# Reading a designed interface on RimM, one edit at a time

W92 was the landmark of this site: a tryptophan on an exposed target strand, with the acid E90 two residues away. The target was the ribosome maturation factor RimM from an actinomycete, a protein that helps assemble the small ribosomal subunit.

Target sequence: MSAFLHAGRVGKAHGLDGSFVVTRPRAALLTGGARVTVGGVEREIARRAGTQEHVILRLAGVGARAELAPLRGADLLVSRAAAPPLGADEFWAEDLQGLRVFDGERDLGRVRRLVELPSCEVLELESELLVPLVRDAVRRVDVAGGVVEVDAAFLGV

The binder was a 64-residue miniprotein, with an N-terminal strand and loop followed by two helices.

Starting design: MKAKIKGGPRLLMLLRMAAIDYRKINGDEKDSRDFMRKLFEQFRNQLSDSEKDLFERFYREIFR

Backbone model:
Amino acid sequence: MSAFLHAGRVGKAHGLDGSFVVTRPRAALLTGGARVTVGGVEREIARRAGTQEHVILRLAGVGARAELAPLRGADLLVSRAAAPPLGADEFWAEDLQGLRVFDGERDLGRVRRLVELPSCEVLELESELLVPLVRDAVRRVDVAGGVVEVDAAFLGV
Amino acid sequence: MKAKIKGGPRLLMLLRMAAIDYRKINGDEKDSRDFMRKLFEQFRNQLSDSEKDLFERFYREIFR
Repeated sequence: MSAFLHAGRVGKAHGLDGSFVVTRPRAALLTGGARVTVGGVEREIARRAGTQEHVILRLAGVGARAELAPLRGADLLVSRAAAPPLGADEFWAEDLQGLRVFDGERDLGRVRRLVELPSCEVLELESELLVPLVRDAVRRVDVAGGVVEVDAAFLGV
Repeated sequence: MKAKIKGGPRLLMLLRMAAIDYRKINGDEKDSRDFMRKLFEQFRNQLSDSEKDLFERFYREIFR
């Protein structure tokens, strides 16, 4: 389990002061004063603006558009220790990767990645099976035990 | 991103929303077609006959 969570990526510049739009932001991790690692360098968030869906940041030490340019596309990483706690049916995307998927004793394969959609997250398995994260499809997720229990009939398999 | 298990909408609505959202976010048309095709093919047999007709029409409108 990685010590870091992905909080987004450095997107397009916003103005001339080194501010940028965050691609695929995790707004709860990107508050003013929080620390992020980008391009291997830990920096404080000097300013947070925008909405939860359209996050704009400026990082300490990146005060001009020219200084931002080499960081374009870099991942923004936040320490897990700094992250807020998860609720009962909540999971970090990183922790779902590689989990083994079952319906009872039937092994449906491993999670390849999480497809992050505004309306619904979908697990994509290495077998190409698609598992929407809805109660009709997913009975439980046990990150510590490494398993996801699903309803194969609902999934069409 | 945090993922959350949700109380889901009806299956047809779920499929439509996922396909629309994926296409909106994904800039690669081939990947969007492949995702939508996989999604429809996996769940097709769980739809009523009328839902299948709506689903096929939606598919053609998106990829025509």

In the starting model, the binder's strand ran along target residues 89 to 93, and K2 reached both W92 and E90. Helix 1 crossed L117, P118 and S119, while helix 2 covered L129, L130 and the target's tail, A153 to G156. Every structure here, and every gain, loss or tie, was computed; nothing was measured. Each step was compared with the baseline, meaning the best design up to that point.

## 1. K6G with Q42E

The model said that K6G and Q42E together severely weakened the interface with the target. In the baseline, loop residue K6 made backbone hydrogen bonds with L133 and R135. On helix 2, Q42 packed on L129 and L130, and its side chain hydrogen-bonded to the backbone of L130 and L155. The edited pair gave no complex the model could place with confidence, so there were no new contacts to compare. Glycine's flexibility or glutamate's added charge could have contributed, but the pair could not be separated. The baseline stayed as it was.

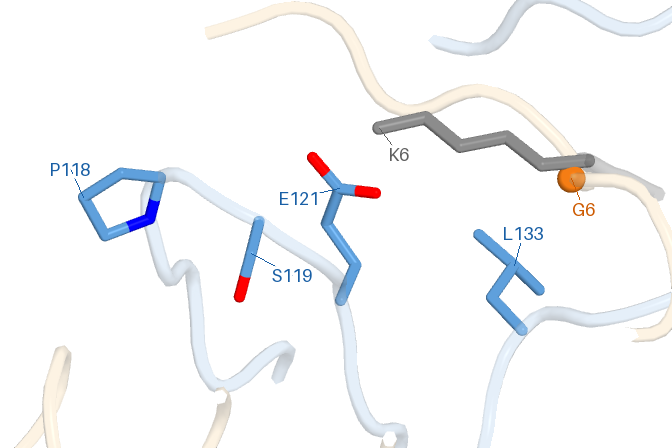
Close-up of K6G, with the old side chain in gray, the new one in orange and target residues P118, S119, E121 and L133 in blue. Only one of the repeated predictions is pictured each time, with dashes for its possible hydrogen bonds; a bond that most other predictions lack is treated as absent in the text.

## 2. A3V with Q42K

The variant carrying A3V and Q42K was predicted to bind the target far less avidly than the baseline. A3, on the binder's strand, paired with F91 through the backbone and packed on L114 and E121. Q42 held the same helix 2 contacts as before. Again the model settled on no trustworthy arrangement, which left the cause open. Lysine brought a positive charge to a spot where neutral Q42 had been touching two leucines, a plausible cost. The baseline was unchanged.

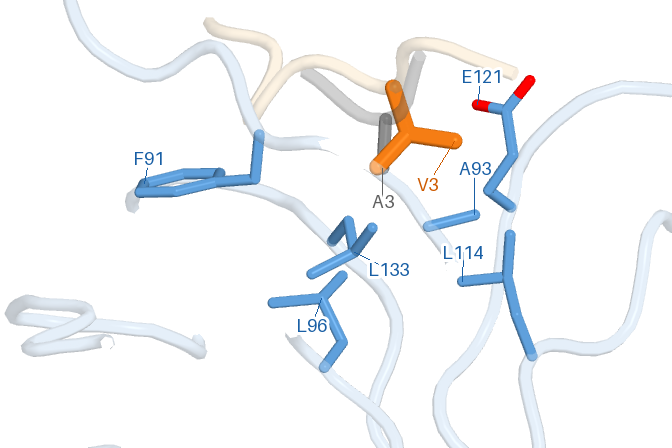
Close-up of A3V near target residues F91, A93, L96, L114, E121 and L133.

## 3. K6R with K38R

The short version for K6R and K38R: likely better binding. R6 kept the backbone hydrogen bonds to L133 and R135 and added a salt bridge with the target's E121. On helix 2, R38 kept K38's salt bridge with E124 and its packing on L130, and its side chain gained a hydrogen bond to the backbone of E128. Arginine keeps lysine's positive charge and offers more hydrogen-bonding groups, which probably suited this acidic stretch. The two edits arrived together, so neither could claim the gain. Both became part of the new baseline.

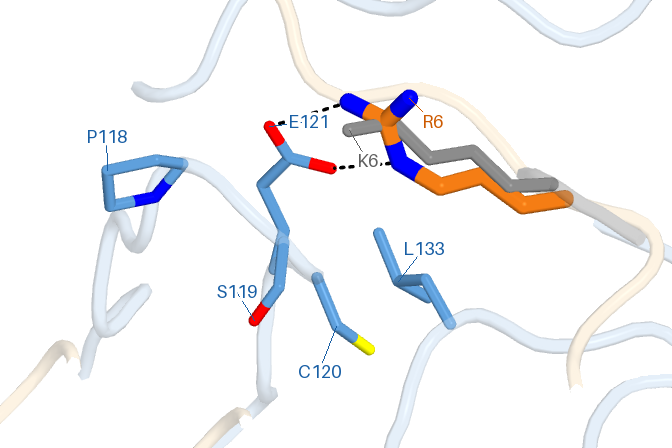
Close-up of K6R near target residues P118, S119, C120, E121 and L133.

## 4. D21E with F35M

For D21E and F35M, the predicted affinity flag pointed steeply down. D21, on helix 1, had packed on L117 and P118 and hydrogen-bonded to both the side chain and the backbone of S119. E21 still touched P118 and S119 but made neither hydrogen bond. M35 kept F35's packing on V115 and L130. Nearby, M17 lost S119 and I25 lost L117. The missing hydrogen bonds may have been part of the cost, though the loss of the aromatic ring at 35 could not be ruled out. The baseline from step 3 stood.

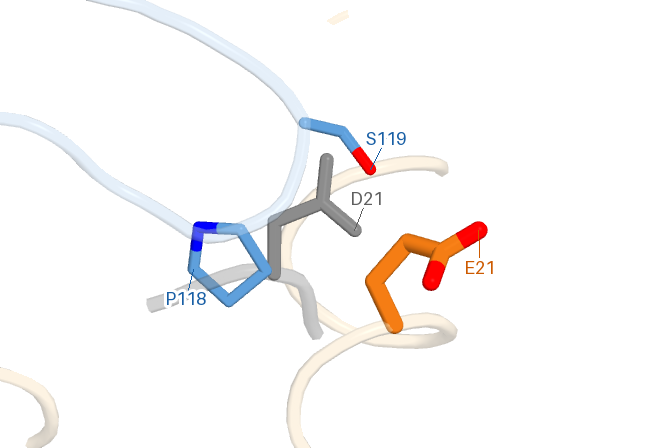
Close-up of D21E near target residues P118 and S119, with the old binder laid onto the new pose.

## 5. A18L with Q46K

It would seem that A18L and Q46K left predicted affinity for the target higher. A18 had only grazed L117 and S119 from helix 1; L18 packed on L117, C120, V122 and P132. At the far end of helix 2, Q46 had hydrogen-bonded to the backbone of A153 and F154. K46 kept the A153 bond and packed on A153, F154 and G156. R6 also gained a side-chain hydrogen bond to the backbone of S119. A larger nonpolar side chain at 18 probably buried more greasy surface, but the pair shared the credit. Both edits were carried forward in a new baseline.

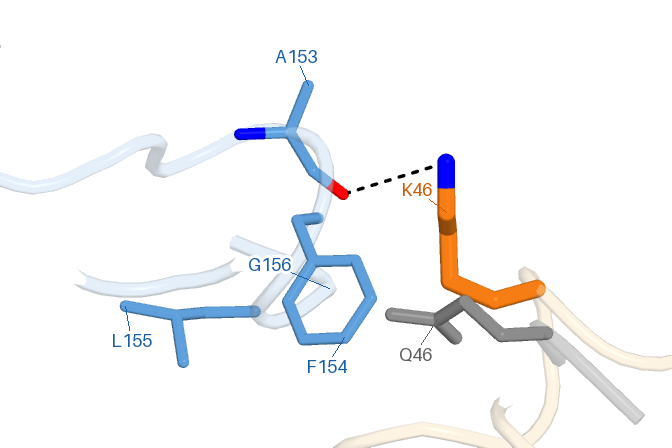
Close-up of Q46K near target residues A153, F154, L155 and G156.

## 6. I5L with G8N

The model said that I5L and G8N weakened the interface with the target. I5 sat in the loop after the strand, bonded through its backbone to D89 and packed on D89, F91, V134, R135 and V138. L5 kept most of that but exchanged F91 for L133. G8 had hardly met V134, whereas N8 packed on R135 and D136 and hydrogen-bonded to D136's backbone. Elsewhere, K46 lost its backbone bond to A153 and its contact with G156. Those losses at the tail may have outweighed the local gains. The baseline remained that of step 5.

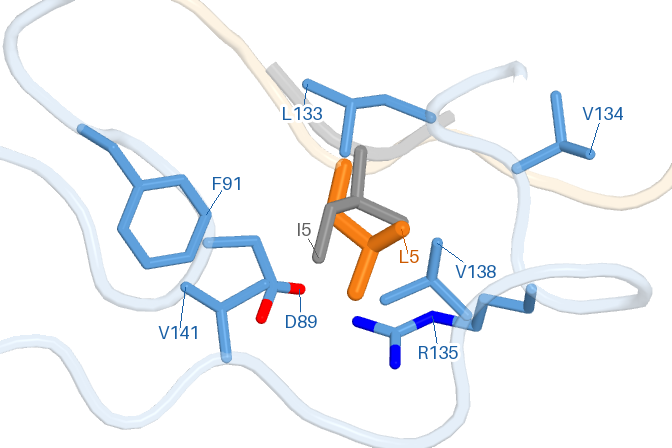
Close-up of I5L near target residues D89, F91, L133, V134, R135, V138 and V141.

## 7. K2S with M17N

The variant with K2S and M17N was predicted to bind about as well as the baseline. K2 had packed on L86 and W92 and formed a salt bridge with E90; short, uncharged S2 kept only W92. On helix 1, M17's packing on S119 shrank to a marginal touch by N17. M1's backbone gained a hydrogen bond to R26, while K4's backbone lost one to E121. The level result suggested that neither K2's charge nor M17's bulk counted for much here. A tie did not displace the baseline.

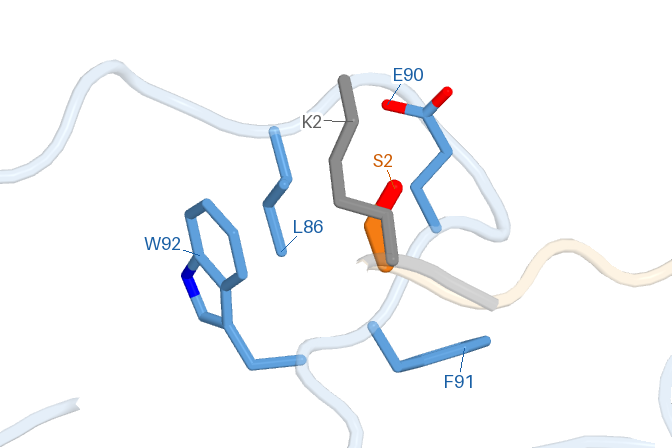
Close-up of K2S near target residues L86, E90, F91 and W92.

## 8. D21E with Y22F

The short version for D21E and Y22F: likely no real change. This time E21 kept both hydrogen bonds to S119 and packed on L117, P118 and S119. F22 packed on V115 and L117 just as Y22 had, so the tyrosine's hydroxyl appeared dispensable. A3, I25 and F43 each lost one packing contact, without a clear predicted penalty. Since D21E was tolerated here, suspicion for step 4 shifted toward F35M, although the baseline had changed in between. The baseline held.

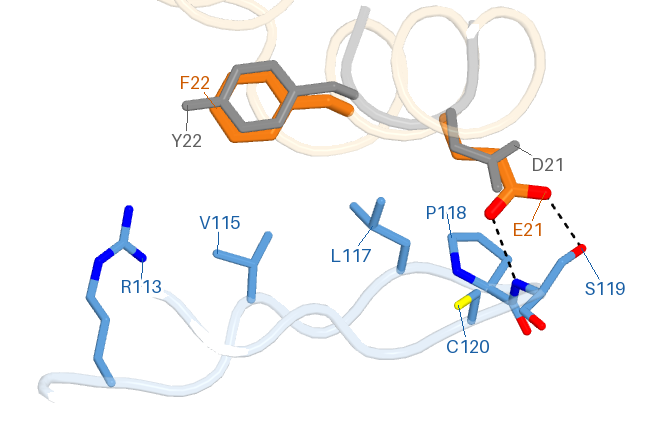
Close-up of D21E and Y22F near target residues R113, V115, L117, P118, S119 and C120.

## 9. M1R with A3V

For M1R and A3V, the predicted affinity flag stayed flat. R1 kept M1's backbone pairing with A93 and its packing on E116, and added salt bridges with E116 and E121. V3 kept its backbone pairing with F91 and packed on F91, A93, E121 and L133, giving up L114. K4's backbone bond to E121 disappeared. The new salt bridges bought no predicted gain, perhaps because exposed charges pay to shed water. A3V was evidently tolerable, which pointed toward Q42K as the likelier fault in step 2. The baseline did not move.

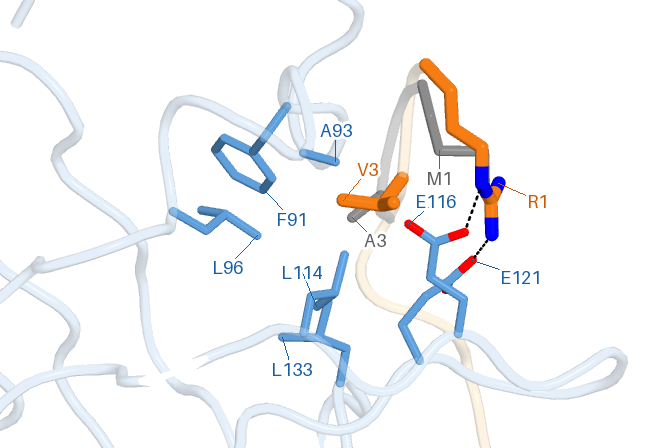
Close-up of A3V and M1R near target residues F91, A93, L96, L114, E116, E121 and L133.

## 10. K4R with K46Q

It would seem that K4R and K46Q left predicted affinity about where it was. R4 reproduced K4's contacts exactly: packing on E90 and a backbone hydrogen bond to E121. Q46 kept the bond to A153's backbone and the contact with G156 but lost the packing on A153 and F154. Arginine and lysine carry the same charge, so the match at position 4 was unsurprising. The baseline kept K4 and K46.

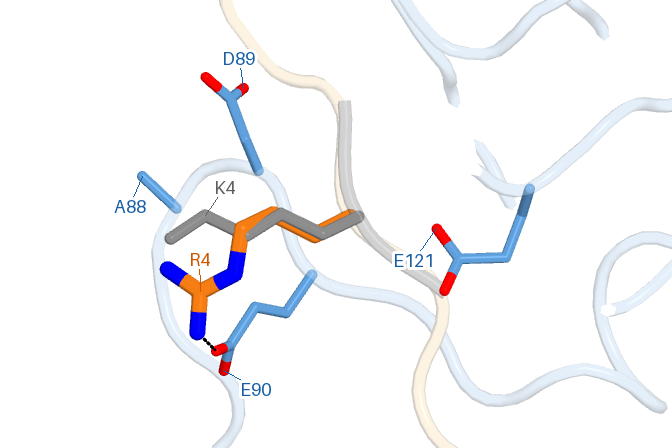
Close-up of K4R near target residues A88, D89, E90 and E121.

## 11. I5W with Q42L

The model said that I5W and Q42L severely weakened the interface with the target. I5 had been packing among D89, F91, V134, R135 and V138, and Q42 had been bonding to the backbone of L130 and L155. With both replaced, no reliable complex emerged. Tryptophan may simply have been too large for isoleucine's place, and leucine could not make Q42's side-chain hydrogen bonds. Either could have done the damage. The baseline stayed.

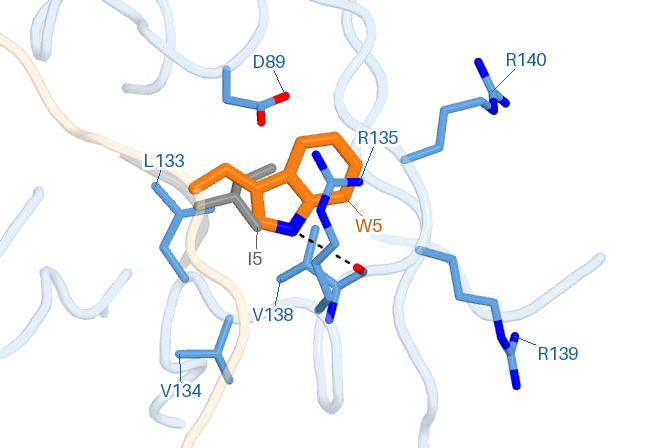
Close-up of I5W near target residues D89, L133, V134, R135, V138, R139 and R140.

## 12. L14N with Y22W

The variant with L14N and Y22W was predicted to bind far less avidly than the baseline. L14 had packed on P132, V134 and F154, a nonpolar patch facing helix 1. N14 left that patch for L117 and S119, where it gained hydrogen bonds to S119's side chain and backbone. W22 made no lasting contact, abandoning V115 and L117. New polar bonds probably did not repay the lost nonpolar packing, though the two edits were not separated. The baseline was kept.

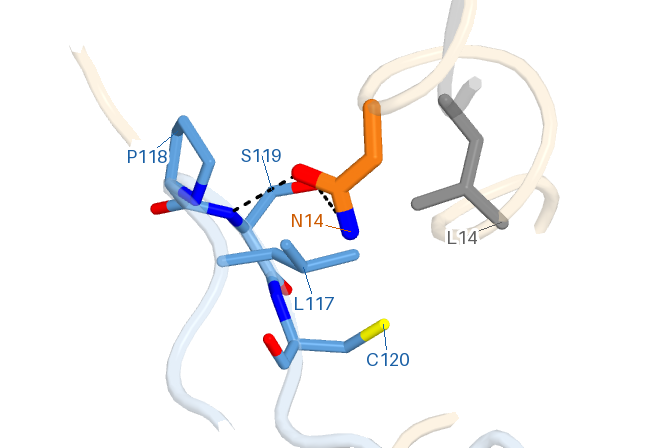
Close-up of L14N near target residues L117, P118, S119 and C120, with the old binder laid onto the new pose.

## 13. M17S with D21M

The short version for M17S and D21M: likely much worse binding. S17 lost M17's contact with S119. M21 still packed on L117 and P118, but methionine's nonpolar side chain could not replace the aspartate's hydrogen bonds to S119. K46 also lost its packing on A153 and G156. Because M17N had been tolerated in step 7, D21M looked the likelier culprit. The baseline remained in place.

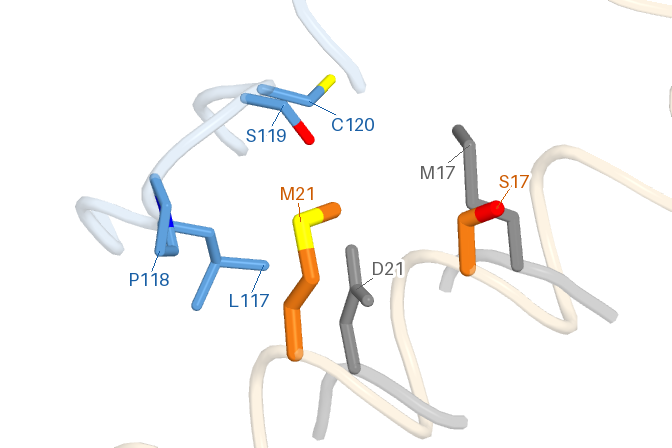
Close-up of D21M and M17S near target residues L117, P118, S119 and C120.

## 14. Q42I with F43K

For Q42I and F43K, the predicted affinity flag fell steeply. These neighbors on helix 2 had worked together: Q42 on L129, L130 and L155, F43 on P132, F154 and L155. The edited design yielded no dependable complex. Isoleucine could not make Q42's side-chain hydrogen bonds, and lysine put a charge where an aromatic ring had met nonpolar residues. Both were plausible causes. The baseline carried on unchanged.

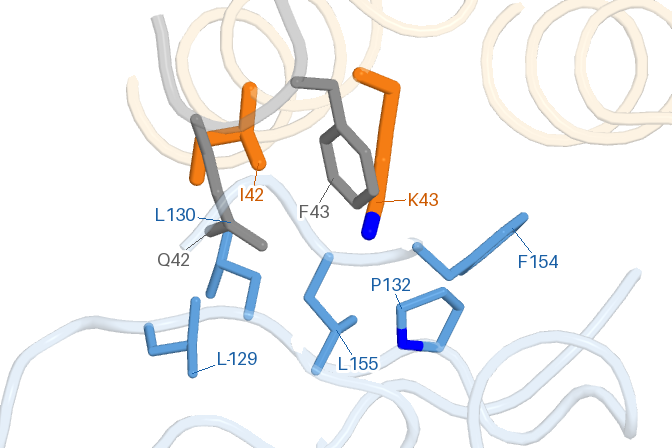
Close-up of Q42I and F43K near target residues L129, L130, P132, F154 and L155.

## 15. D21Q with R38K

It would seem that D21Q and R38K left predicted affinity roughly where it was. Q21 kept both hydrogen bonds to S119 and the packing on L117 and P118, so a negative charge did not seem essential there. K38 exchanged the salt bridge with E124 for one with E128, losing the backbone bond and the contact with L130. With two acids within reach, a positive charge at 38 could apparently switch partners. The baseline kept D21 and R38.

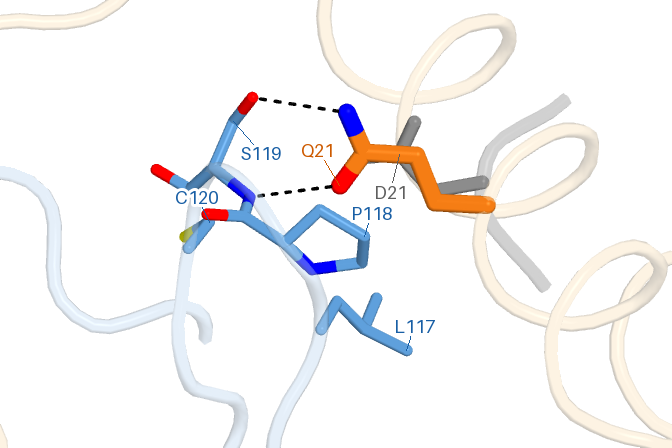
Close-up of D21Q near target residues L117, P118, S119 and C120.

## 16. I5Q with L14M

The model said that I5Q and L14M weakened the interface with the target. Q5 kept the backbone pairing with D89 and the packing on V134, R135 and V138. It lost D89 and F91 as packing partners, but gained L133 and a side-chain hydrogen bond to V138's backbone. M14 matched L14's contacts. Elsewhere, L11 lost F154 and K4's backbone lost E121. The contacts did not settle which edit was at fault. The baseline stayed put.

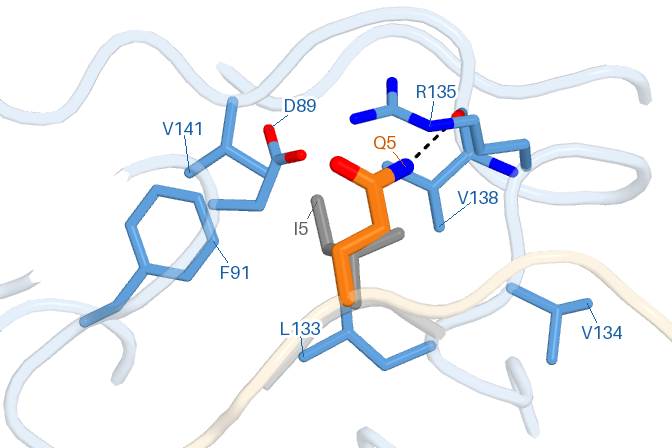
Close-up of I5Q near target residues D89, F91, L133, V134, R135, V138 and V141.

## 17. F35Y with F43L

The variant with F35Y and F43L was predicted to bind far less avidly than the baseline. Y35 looked better locally, with hydrogen bonds to R113 and E124 and packing on V115, E124 and L130. L43 kept F154 and L155 but lost P132. R6 lost its bond to S119's backbone, and L14 lost V134. These modest losses did not account for so large a drop. The baseline survived again.

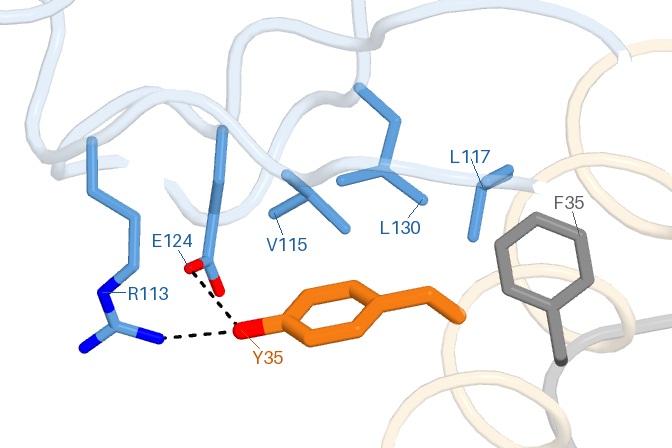
Close-up of F35Y near target residues R113, V115, L117, E124 and L130, with the old binder laid onto the new pose.

## 18. I5Q with I25T

The short version for I5Q and I25T: likely no real change. Q5 made the same contacts as in step 16, including the bond to V138's backbone. T25, smaller and more polar than I25, kept P118 but lost L117. Because I5Q was tolerated here, L14M became the stronger suspect in step 16, though its contacts had shown no defect. The baseline was not replaced.

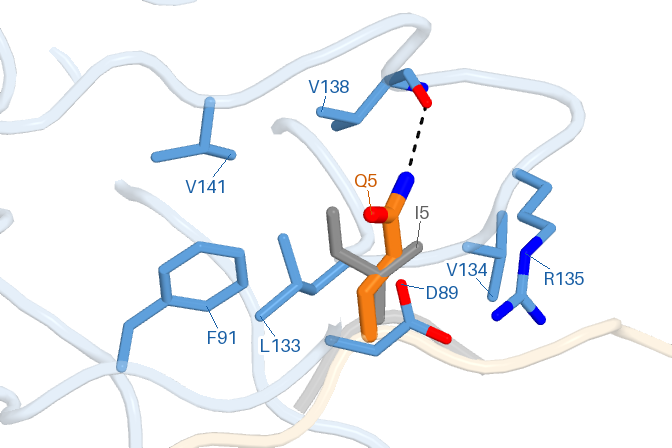
Close-up of I5Q near target residues D89, F91, L133, V134, R135, V138 and V141.

## The design that came through

The overall best was the baseline set in step 5, carrying K6R, A18L, K38R and Q46K. It was predicted to bind far better than the starting design.

Final design: MKAKIRGGPRLLMLLRMLAIDYRKINGDEKDSRDFMRRLFEQFRNKLSDSEKDLFERFYREIFR

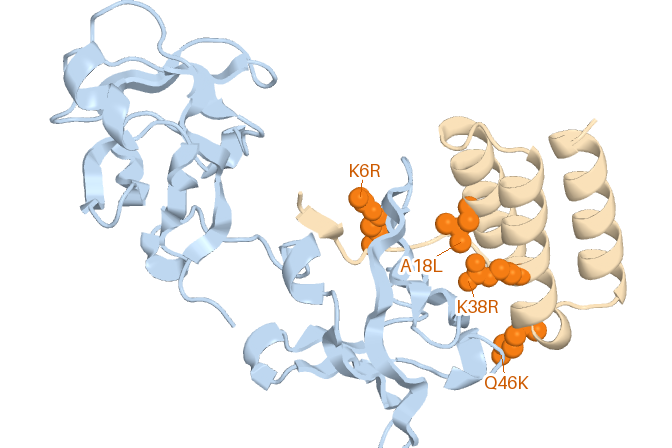
The whole final complex, target in pale blue and binder in pale orange, with the side chains that differ from the start shown as orange spheres.

## What this target wants from a binder

The predictions favor a binder that pairs its strand with the target around F91, fills the nonpolar ground between L117 and P132, and grips the C-terminal tail. The strand's own side chains appeared forgiving: changes at positions 1 to 4 were tolerated in at least one pairing each, provided the backbone pairing survived.

Position 42 gave the most consistent warning. Glutamate, lysine, leucine and isoleucine all coincided with large predicted losses, always beside another edit, so the predictions favor keeping the neutral, hydrogen-bonding glutamine. They also favor phenylalanine at 35 and 43 and leucine at 14, with less certainty about each alone. Position 22 accepted phenylalanine for tyrosine, while tryptophan lost its contacts.

At position 21, the predictions favor a side chain that can hydrogen-bond to S119. Aspartate, glutamine and, in one of two pairings, glutamate served; methionine came with a large loss. A leucine at 18 and positively charged residues at 6 and 38, near E121, E124 and E128, accompanied the gains, but always in pairs. Lysine at 38 later held level, so arginine there may not be essential.

What to avoid, on this evidence, is a charge or a purely nonpolar side chain at 42, a polar one at 14, and trust in new contacts alone. Added salt bridges and hydrogen bonds several times brought no predicted improvement.